User: The target is replication protein RepA from a Candidatus Aenigmatarchaeota archaeon, and the binder is a nanobody.

Target sequence: MAQERLIKRRLPSKEKSIVDIQPETDVRVRLMGTVIDTTPNSIIIDDGTGKTEVYFGEEQNITNGQLVRIITRILPLIDGFECRGEAIQVLDGFDLDLYKKARKIIKNF

Starting nanobody: QVQLQESGGGLVQPGGSLRLSCAASGDISRLKDEGWYRQSPGKQRELVATIFRGRPLDHVYSVKGRFTISRENAKNAWYLQMNSLKPEDTGVYYCHAITNANGQSWGQGTQVTVSS

Predicted complex (target, then binder):
């Protein structure tokens, strides 16, 4: 394989806190949060800034308390928005507190 | 736009109880989520308990079995009953709400300190 195969084009998803979702401009976002409940077709996550339900077409075999990363489309509604999940990944052993502290340090300067 | 005001925080000995109240500036039957978060120094804010779409979710990992959330529509208020308090429960407790339009509102916080 050529070297350019190793430089993947990332799909245009934006990492966001739930409180910062802007349905009028956000199309696809990446959320990280703790699973607080599940239903047969949805997962409810909390990231400390808010909570949101993310719909999947089928059960995701996820348990409450797991830390997850979700790529989701944002579908604007007249009164709010809906999250349609595209991918979900369990983040075993991930230290969310350390990650967020590191992001603050990486800010300009 | 909903305004939230917490009350009931304070200093309590280990093993004690406190009841936090959140008063809302409007009809809470139109909120889809009512809840409580807490934040200890140096840590992220964590969910303590919530009523999400009318369903109580008070089995949050860190307080399982000790805290109970309830709602009183007639008073536009919801409550956190905290029993068997431990020093690790020390922190600022925030009430939080989500409107049907997914707008999120936070209270200013009330301090809970558990120490002898």
């Amino acid at each position: 394989m050529a070297q350019e195969r190793l430089i993947k084009r990332r799909l245009p998803s934006k990492e966001k806190s739930i409180v910062d979702i802007q349905p009028e401009t956000d199309v696809r976002v990446r959320l990280m949060g703790t699973v607080i409940d599940t239903t047969p077709n949805s997962i409810i996550i909390d990231d400390g800034t808010g909570k949101t339900e993310v719909y999947f077409g089928e059960e995701q075999n996820i348990t409450n308390g797991q830390l997850v990363r979700i790529i989701t489309r944002i579908l604007p509604l007249i009164d709010g928005f809906e999250c349609r999940g595209e991918a979900i990944q369990v983040l075993d052993g991930f230290d969310l507190d350390l990650y967020k502290k590191a992001r603050k340090i990486i800010k300009n300067f | 736009q909903v305004q939230l005001q917490e009350s009931g925080g304070g200093l309590v000995q280990p093993g004690g109880s406190l009841r936090l109240s959140c008063a809302a500036s409007g009809d809470i039957s139109r909120l889809k989520d009512e809840g409580w978060y807490r934040q200890s120094p140096g840590k992220q804010r964590e969910l303590v308990a919530t009523i999400f779409r009318g369903r109580p979710l008070d089995h949050v990992y860190s307080v399982k079995g000790r805290f109970t959330i309830s709602r009183e529509n007639a008073k536009n208020a919801w409550y956190l009953q905290m029993n068997s308090l431990k020093p690790e429960d020390t922190g600022v407790y925030y009430c939080h709400a989500i409107t049907n339009a997914n707008g999120q509102s936070w209270g200013q916080g009330t301090q809970v300190t558990v120490s002898s």

How does this design sit on the target?

Model: All structures and binding outcomes here are computed, not measured. Numbering runs sequentially along each chain, without an antibody scheme.

Target K51 is the hub. It forms a salt bridge with binder D33 and hydrogen bonds with binder Y37 and H96, while binder L47, T50, F52 and I98 pack around it. In CDR2, R53 and R55 pair with target E53 and D37, and L57 rests on target I36 and D37. CDR3 reaches target D79 and F81.

User: Is binding to the target worse or better with I98W?

Model: Worse, by prediction. In CDR3, I98 lies against target K51, and with tryptophan the candidate cannot be placed reliably. The large ring may not fit beside the lysine.

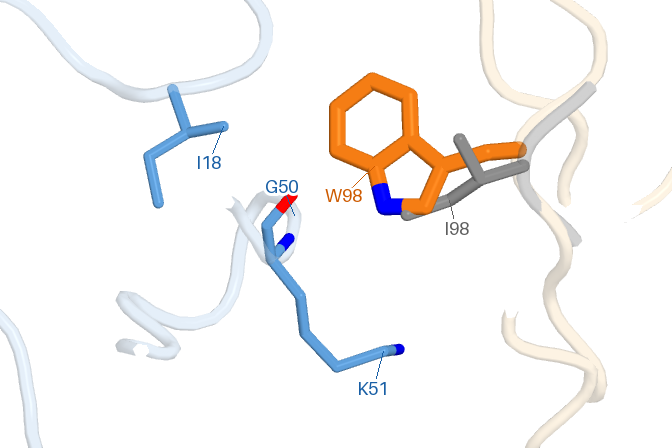
I98W laid onto the parent's pose, with the old side chain gray, the new one orange, and target I18, G50 and K51 blue. In every panel, a dashed line is a polar contact in that particular model; a bond that most other predictions lack is treated as absent in the text.

User: How does N100L compare with the parent in affinity?

Model: It is predicted to match the parent closely. This CDR3 asparagine only grazes target D79, whereas leucine packs against it. Binder D33 also loses its salt bridge to target K51, and the changes bring no net benefit.

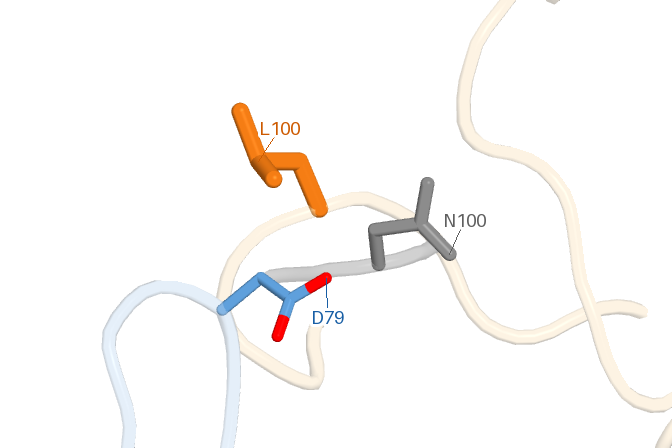
N100L beside target D79, with the parent laid onto the new pose.

User: Tighter or looser binding after L57G?

Model: Neither, really, as modelled. Glycine gives up this CDR2 position's packing on target I36 and D37, and the binder shifts. New contacts may compensate, including binder F52 against target D37 and a hydrogen bond from binder T50 to target K51.

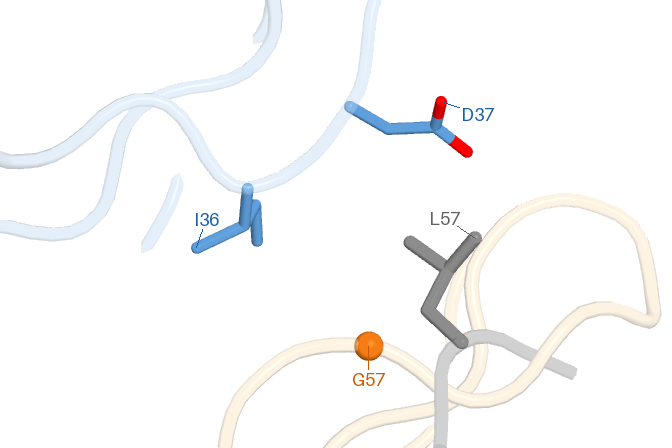
L57G with target I36 and D37.

User: Would N102H bind more weakly than the parent, or more strongly?

Model: Probably neither; the predictions are roughly equal. In CDR3, N102 packs against target F81 and hydrogen bonds to its backbone, while histidine just brushes target I21. Binder D33 loses its salt bridge too. The contacts do not explain why these losses are tolerated.

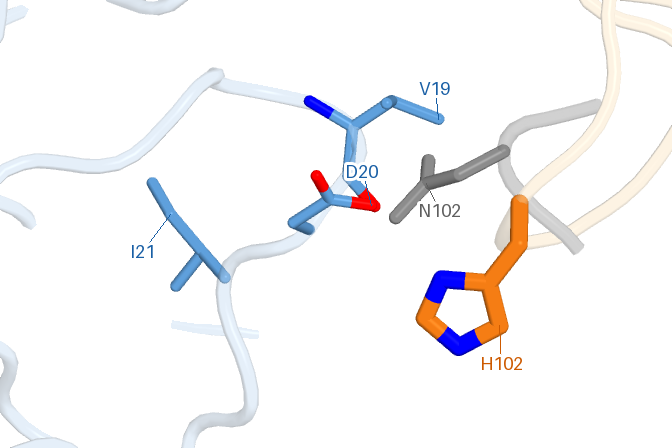
N102H near target V19, D20 and I21, with the parent laid onto the new pose.

User: Is A101V worse at binding than the parent?

Model: No, it is computed to be equivalent. Alanine in CDR3 rests on target D79, but valine finds no lasting partner. The binder shifts and its Q104 gains a hydrogen bond to the backbone of target G48, perhaps offsetting the loss.

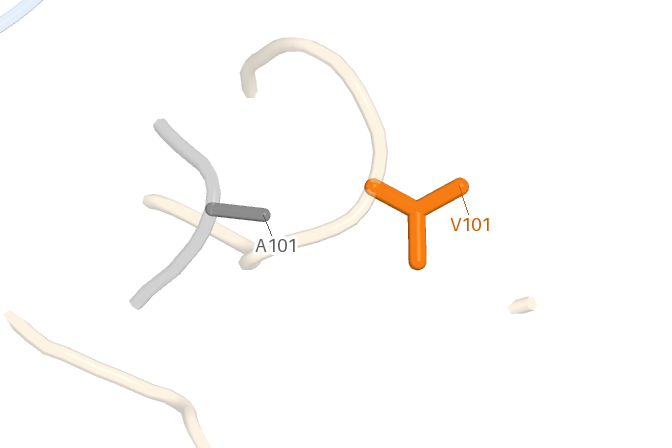
A101V with the parent laid onto the new pose and no target residue close enough to draw.

User: Assume H96W is introduced. Is binding predicted to drop?

Model: Yes, it is predicted to drop. In CDR3, H96 hydrogen bonds to target K51, and the tryptophan candidate has no dependable pose. Tryptophan is bulkier and lacks histidine's acceptor nitrogen, either of which could matter beside a lysine.

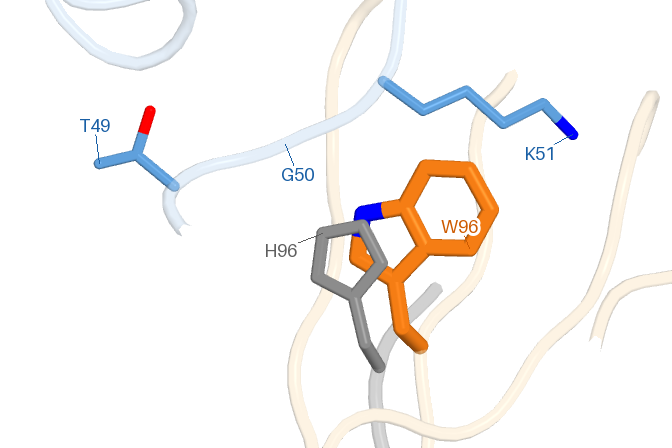
H96W with target T49, G50 and K51.

User: Is binding worse or better with Q104E?

Model: Worse, in the model. In CDR3, Q104 lightly touches target I18, T49, G50 and K51, and glutamate leaves the binder's placement uncertain. The two side chains have similar shapes, so the added charge or the lost hydrogen bond donor is a plausible cause.

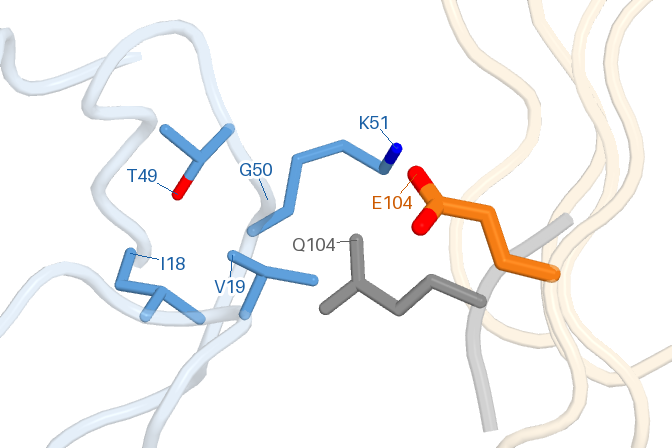
Q104E with target I18, V19, T49, G50 and K51.

User: How does the affinity of D33S compare with the parent's?

Model: It is predicted to outperform the parent by a wide margin, and it becomes the new parent. In CDR1, aspartate's packing and salt bridge with target K51 give way to a glancing serine contact. Meanwhile binder I98 gains packing on target G50, and binder N102 gains hydrogen bonds to the backbones of target I18 and I21.

Burying a carboxylate means stripping away its water, a cost that a salt bridge does not always repay. A small neutral residue may avoid that cost and let CDR3 settle better.

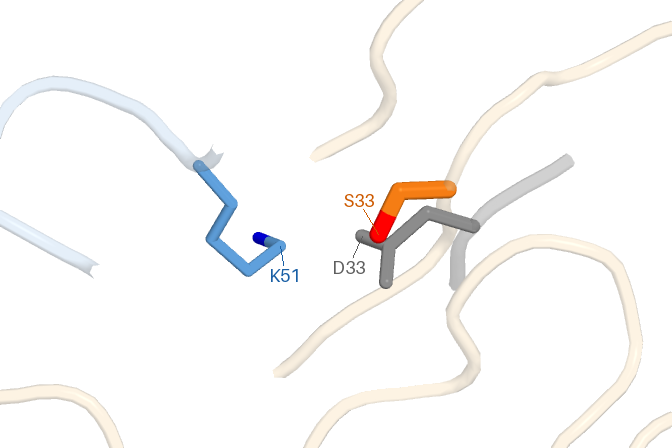
D33S with target K51.

User: Tighter or looser after I98V?

Model: Neither, by prediction, so isoleucine stays. The shorter valine keeps target K51 but loses target G50. Elsewhere, gains such as binder W106 on target T49 may balance losses such as binder F52 on target K51 and T52.

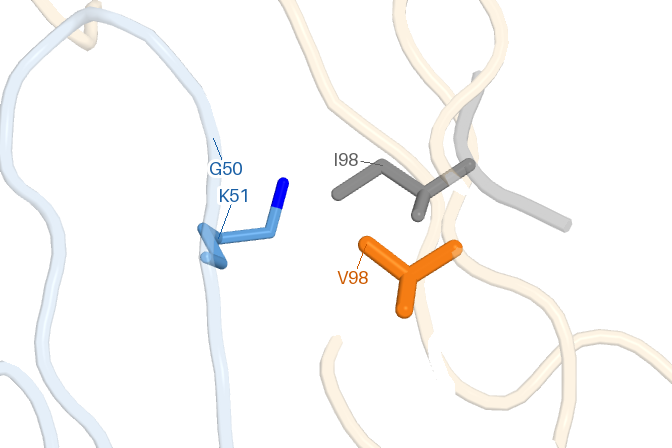
I98V with target G50 and K51.

User: Would L57I bind more weakly than the parent, or more strongly?

Model: Much more strongly, the model suggests, making D33S+L57I the parent. Leucine contacts target I36, D37 and I44, while isoleucine keeps I36 and D37 in a shifted pose. Binder K32 now forms a salt bridge with target E53, binder F52 moves from target K51 and T52 to D37, and binder Y37 loses its hydrogen bond to target K51.

Isoleucine branches closer to the backbone, and its benefit seems to come from reseating the interface, since it gains no partner itself.

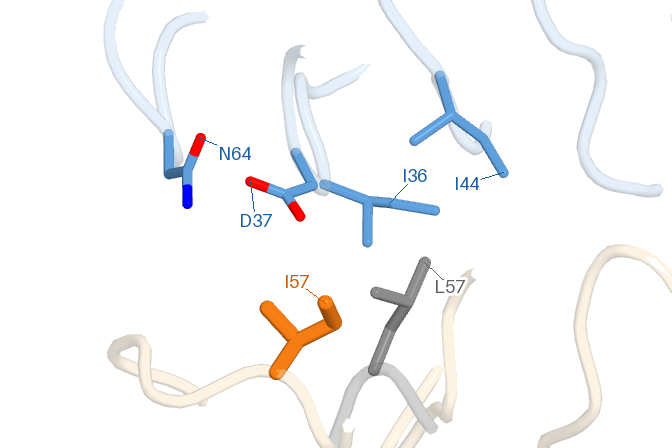
L57I with target I36, D37, I44 and N64.

User: Is Q104N worse at binding than the parent?

Model: Yes, it is predicted to be worse. In this parent, Q104 hydrogen bonds to the backbone of target K51. Asparagine lies against target V19 instead, and other packing is lost, including binder H96 on target G50 and binder A101 on target D79. The shorter amide probably cannot reach the same backbone partner.

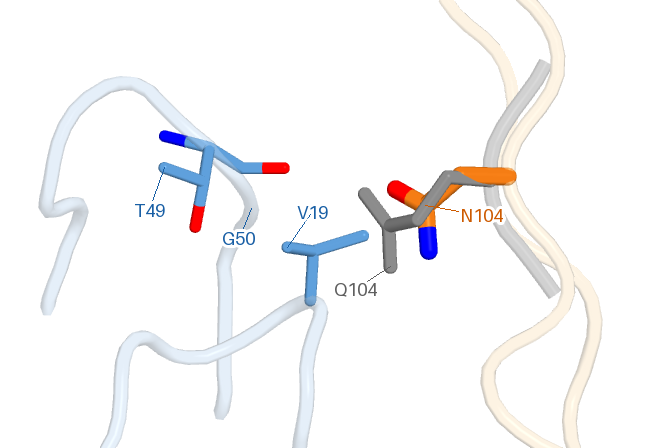
Q104N near target V19, T49 and G50, with the parent laid onto the new pose.

User: Suppose A101S is introduced. Is binding expected to drop?

Model: Yes, it is expected to drop sharply. Binder A101 now nestles against target L77, D79 and G80, with a backbone-to-backbone hydrogen bond to target F81. Serine only skims target G80, the pose shifts, and binder K32 loses its salt bridge to target E53. A hydroxyl may be poorly suited to this snug, partly nonpolar spot.

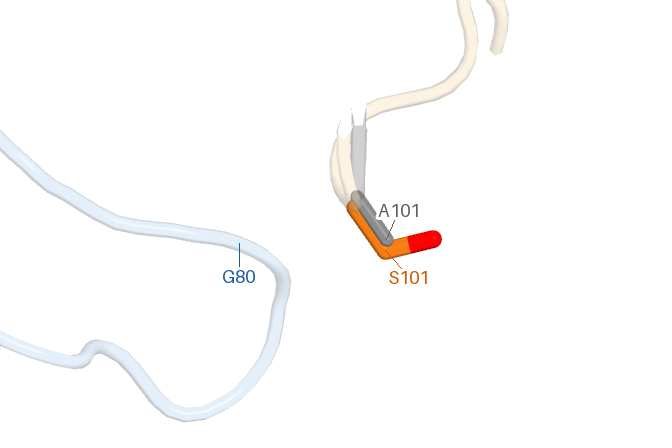
A101S beside target G80, with the parent laid onto the new pose.

User: Is binding worse or better with G35Y?

Model: Far worse, as computed. In CDR1, G35 makes only faint contact with target K51, and no convincing pose emerges with tyrosine. There is probably no room for a ring.

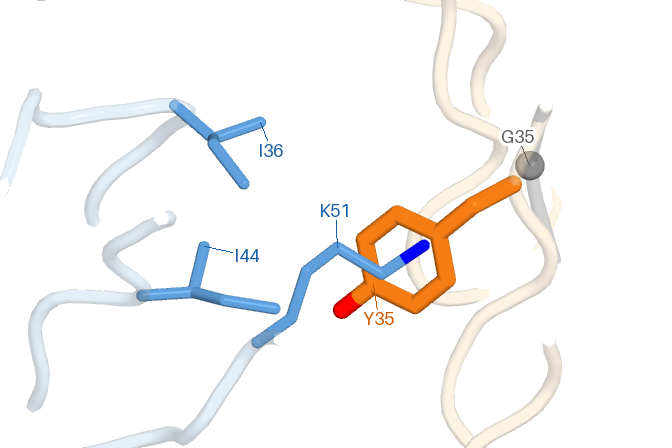
G35Y laid onto the parent's pose, with target I36, I44 and K51.

User: How does G35N compare with the parent in affinity?

Model: It falls far short in the prediction. Asparagine gains a hydrogen bond to target K51, but the binder shifts, separating its K32 from target E53 and its Y37 from target G48. Together with tyrosine, this suggests that the space glycine leaves is worth more than an added contact.

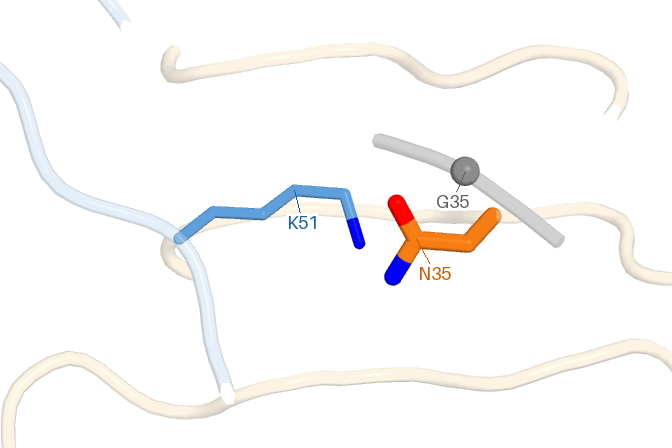
G35N with target K51.

User: Tighter or looser binding after A101L?

Model: Much looser, by prediction. Leucine keeps the backbone bond to target F81 and the contact with target D79, but loses alanine's packing on target L77 and G80. Binder H59 also leaves target N64. Although valine is tolerated in the starting design, this parent's pose appears to need a group as small as a methyl.

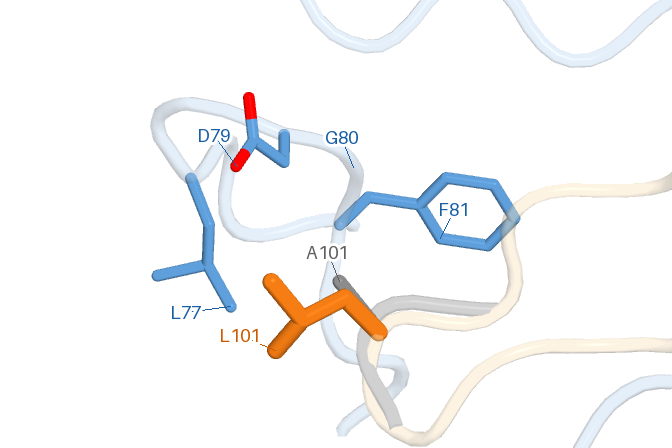
A101L with target L77, D79, G80 and F81.

User: Would T50I bind more weakly than the parent, or more strongly?

Model: Far more weakly, according to the model. In CDR2, T50 just grazes target I36 and K51. Isoleucine packs against both, but binder I57 loses target I36 and binder A101 loses target D79. The extra bulk may displace more useful contacts.

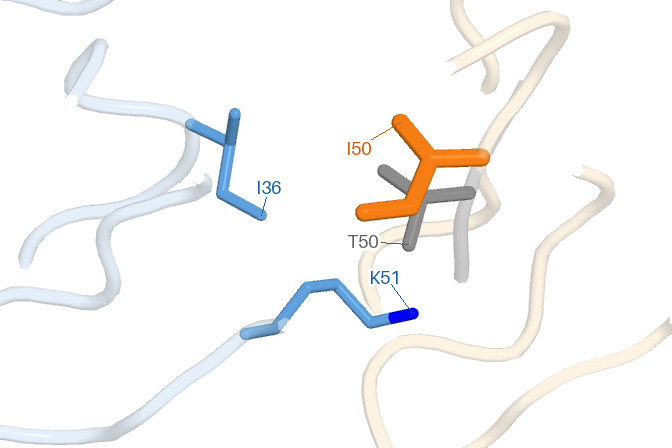
T50I with target I36 and K51.

User: Is G103R worse at binding than the parent?

Model: No, it is predicted to be better, and the mutation is kept. This CDR3 glycine hardly reaches target D79, whereas arginine packs against it. Binder Y37 and Q104 gain packing on target G50, and Q104 adds a hydrogen bond to the backbone of target T49. A positive side chain plausibly suits the acidic D79, although no salt bridge is modelled.

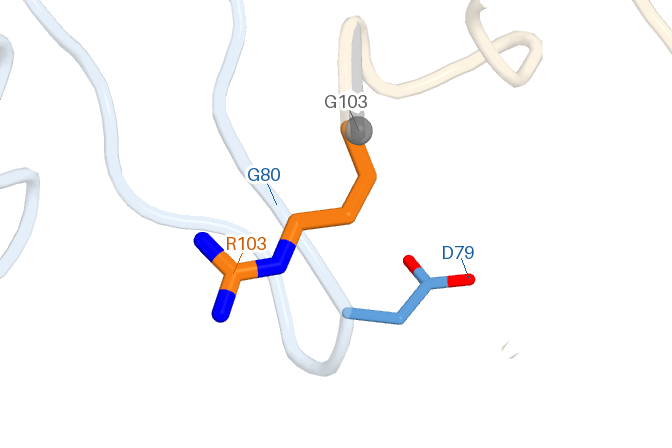
G103R with target D79 and G80.

User: Which design is best overall?

Model: D33S+L57I+G103R, which has a confidently modelled interface and is predicted to bind far better than the starting design.

Its sequence: QVQLQESGGGLVQPGGSLRLSCAASGDISRLKSEGWYRQSPGKQRELVATIFRGRPIDHVYSVKGRFTISRENAKNAWYLQMNSLKPEDTGVYYCHAITNANRQSWGQGTQVTVSS

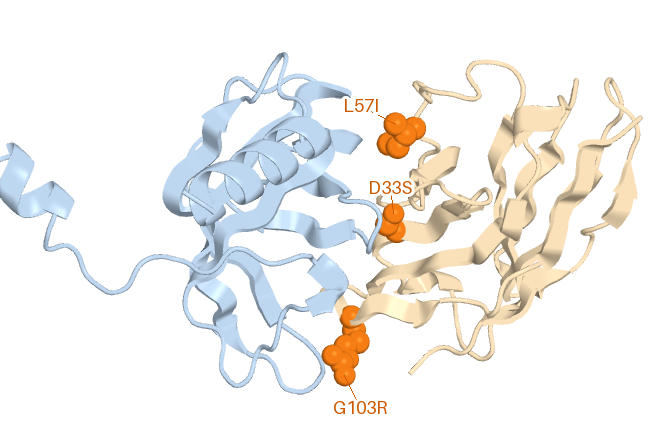
The whole final complex, with the target pale blue, the binder pale orange, and the side chains of D33S+L57I+G103R as orange spheres.

User: What does this target want from a binder?

Model: The predictions favor an uncrowded site for target K51, with hydrogen bonds from a small neutral S33 and the E34 backbone of the binder, and packing from binder H96 and I98. Valine also serves at 98.

Around that hub, they favor isoleucine at binder 57 against target I36 and D37, aromatic binder F52 alongside it, and binder Y37 bonding to target D46. Positive binder residues meet the target's acids: K32 and R53 at target E53, and R103 at target D79. In CDR3, the final pose favors alanine at 101 against target G80 and F81, and glutamine's long neutral amide at 104 to reach the target backbone.

They disfavor tryptophan at binder 96 or 98, tyrosine or asparagine at 35, isoleucine at 50, serine or leucine at 101, and glutamate or asparagine at 104. Above all, they argue against adding a contact to target K51 at the expense of the surrounding fit.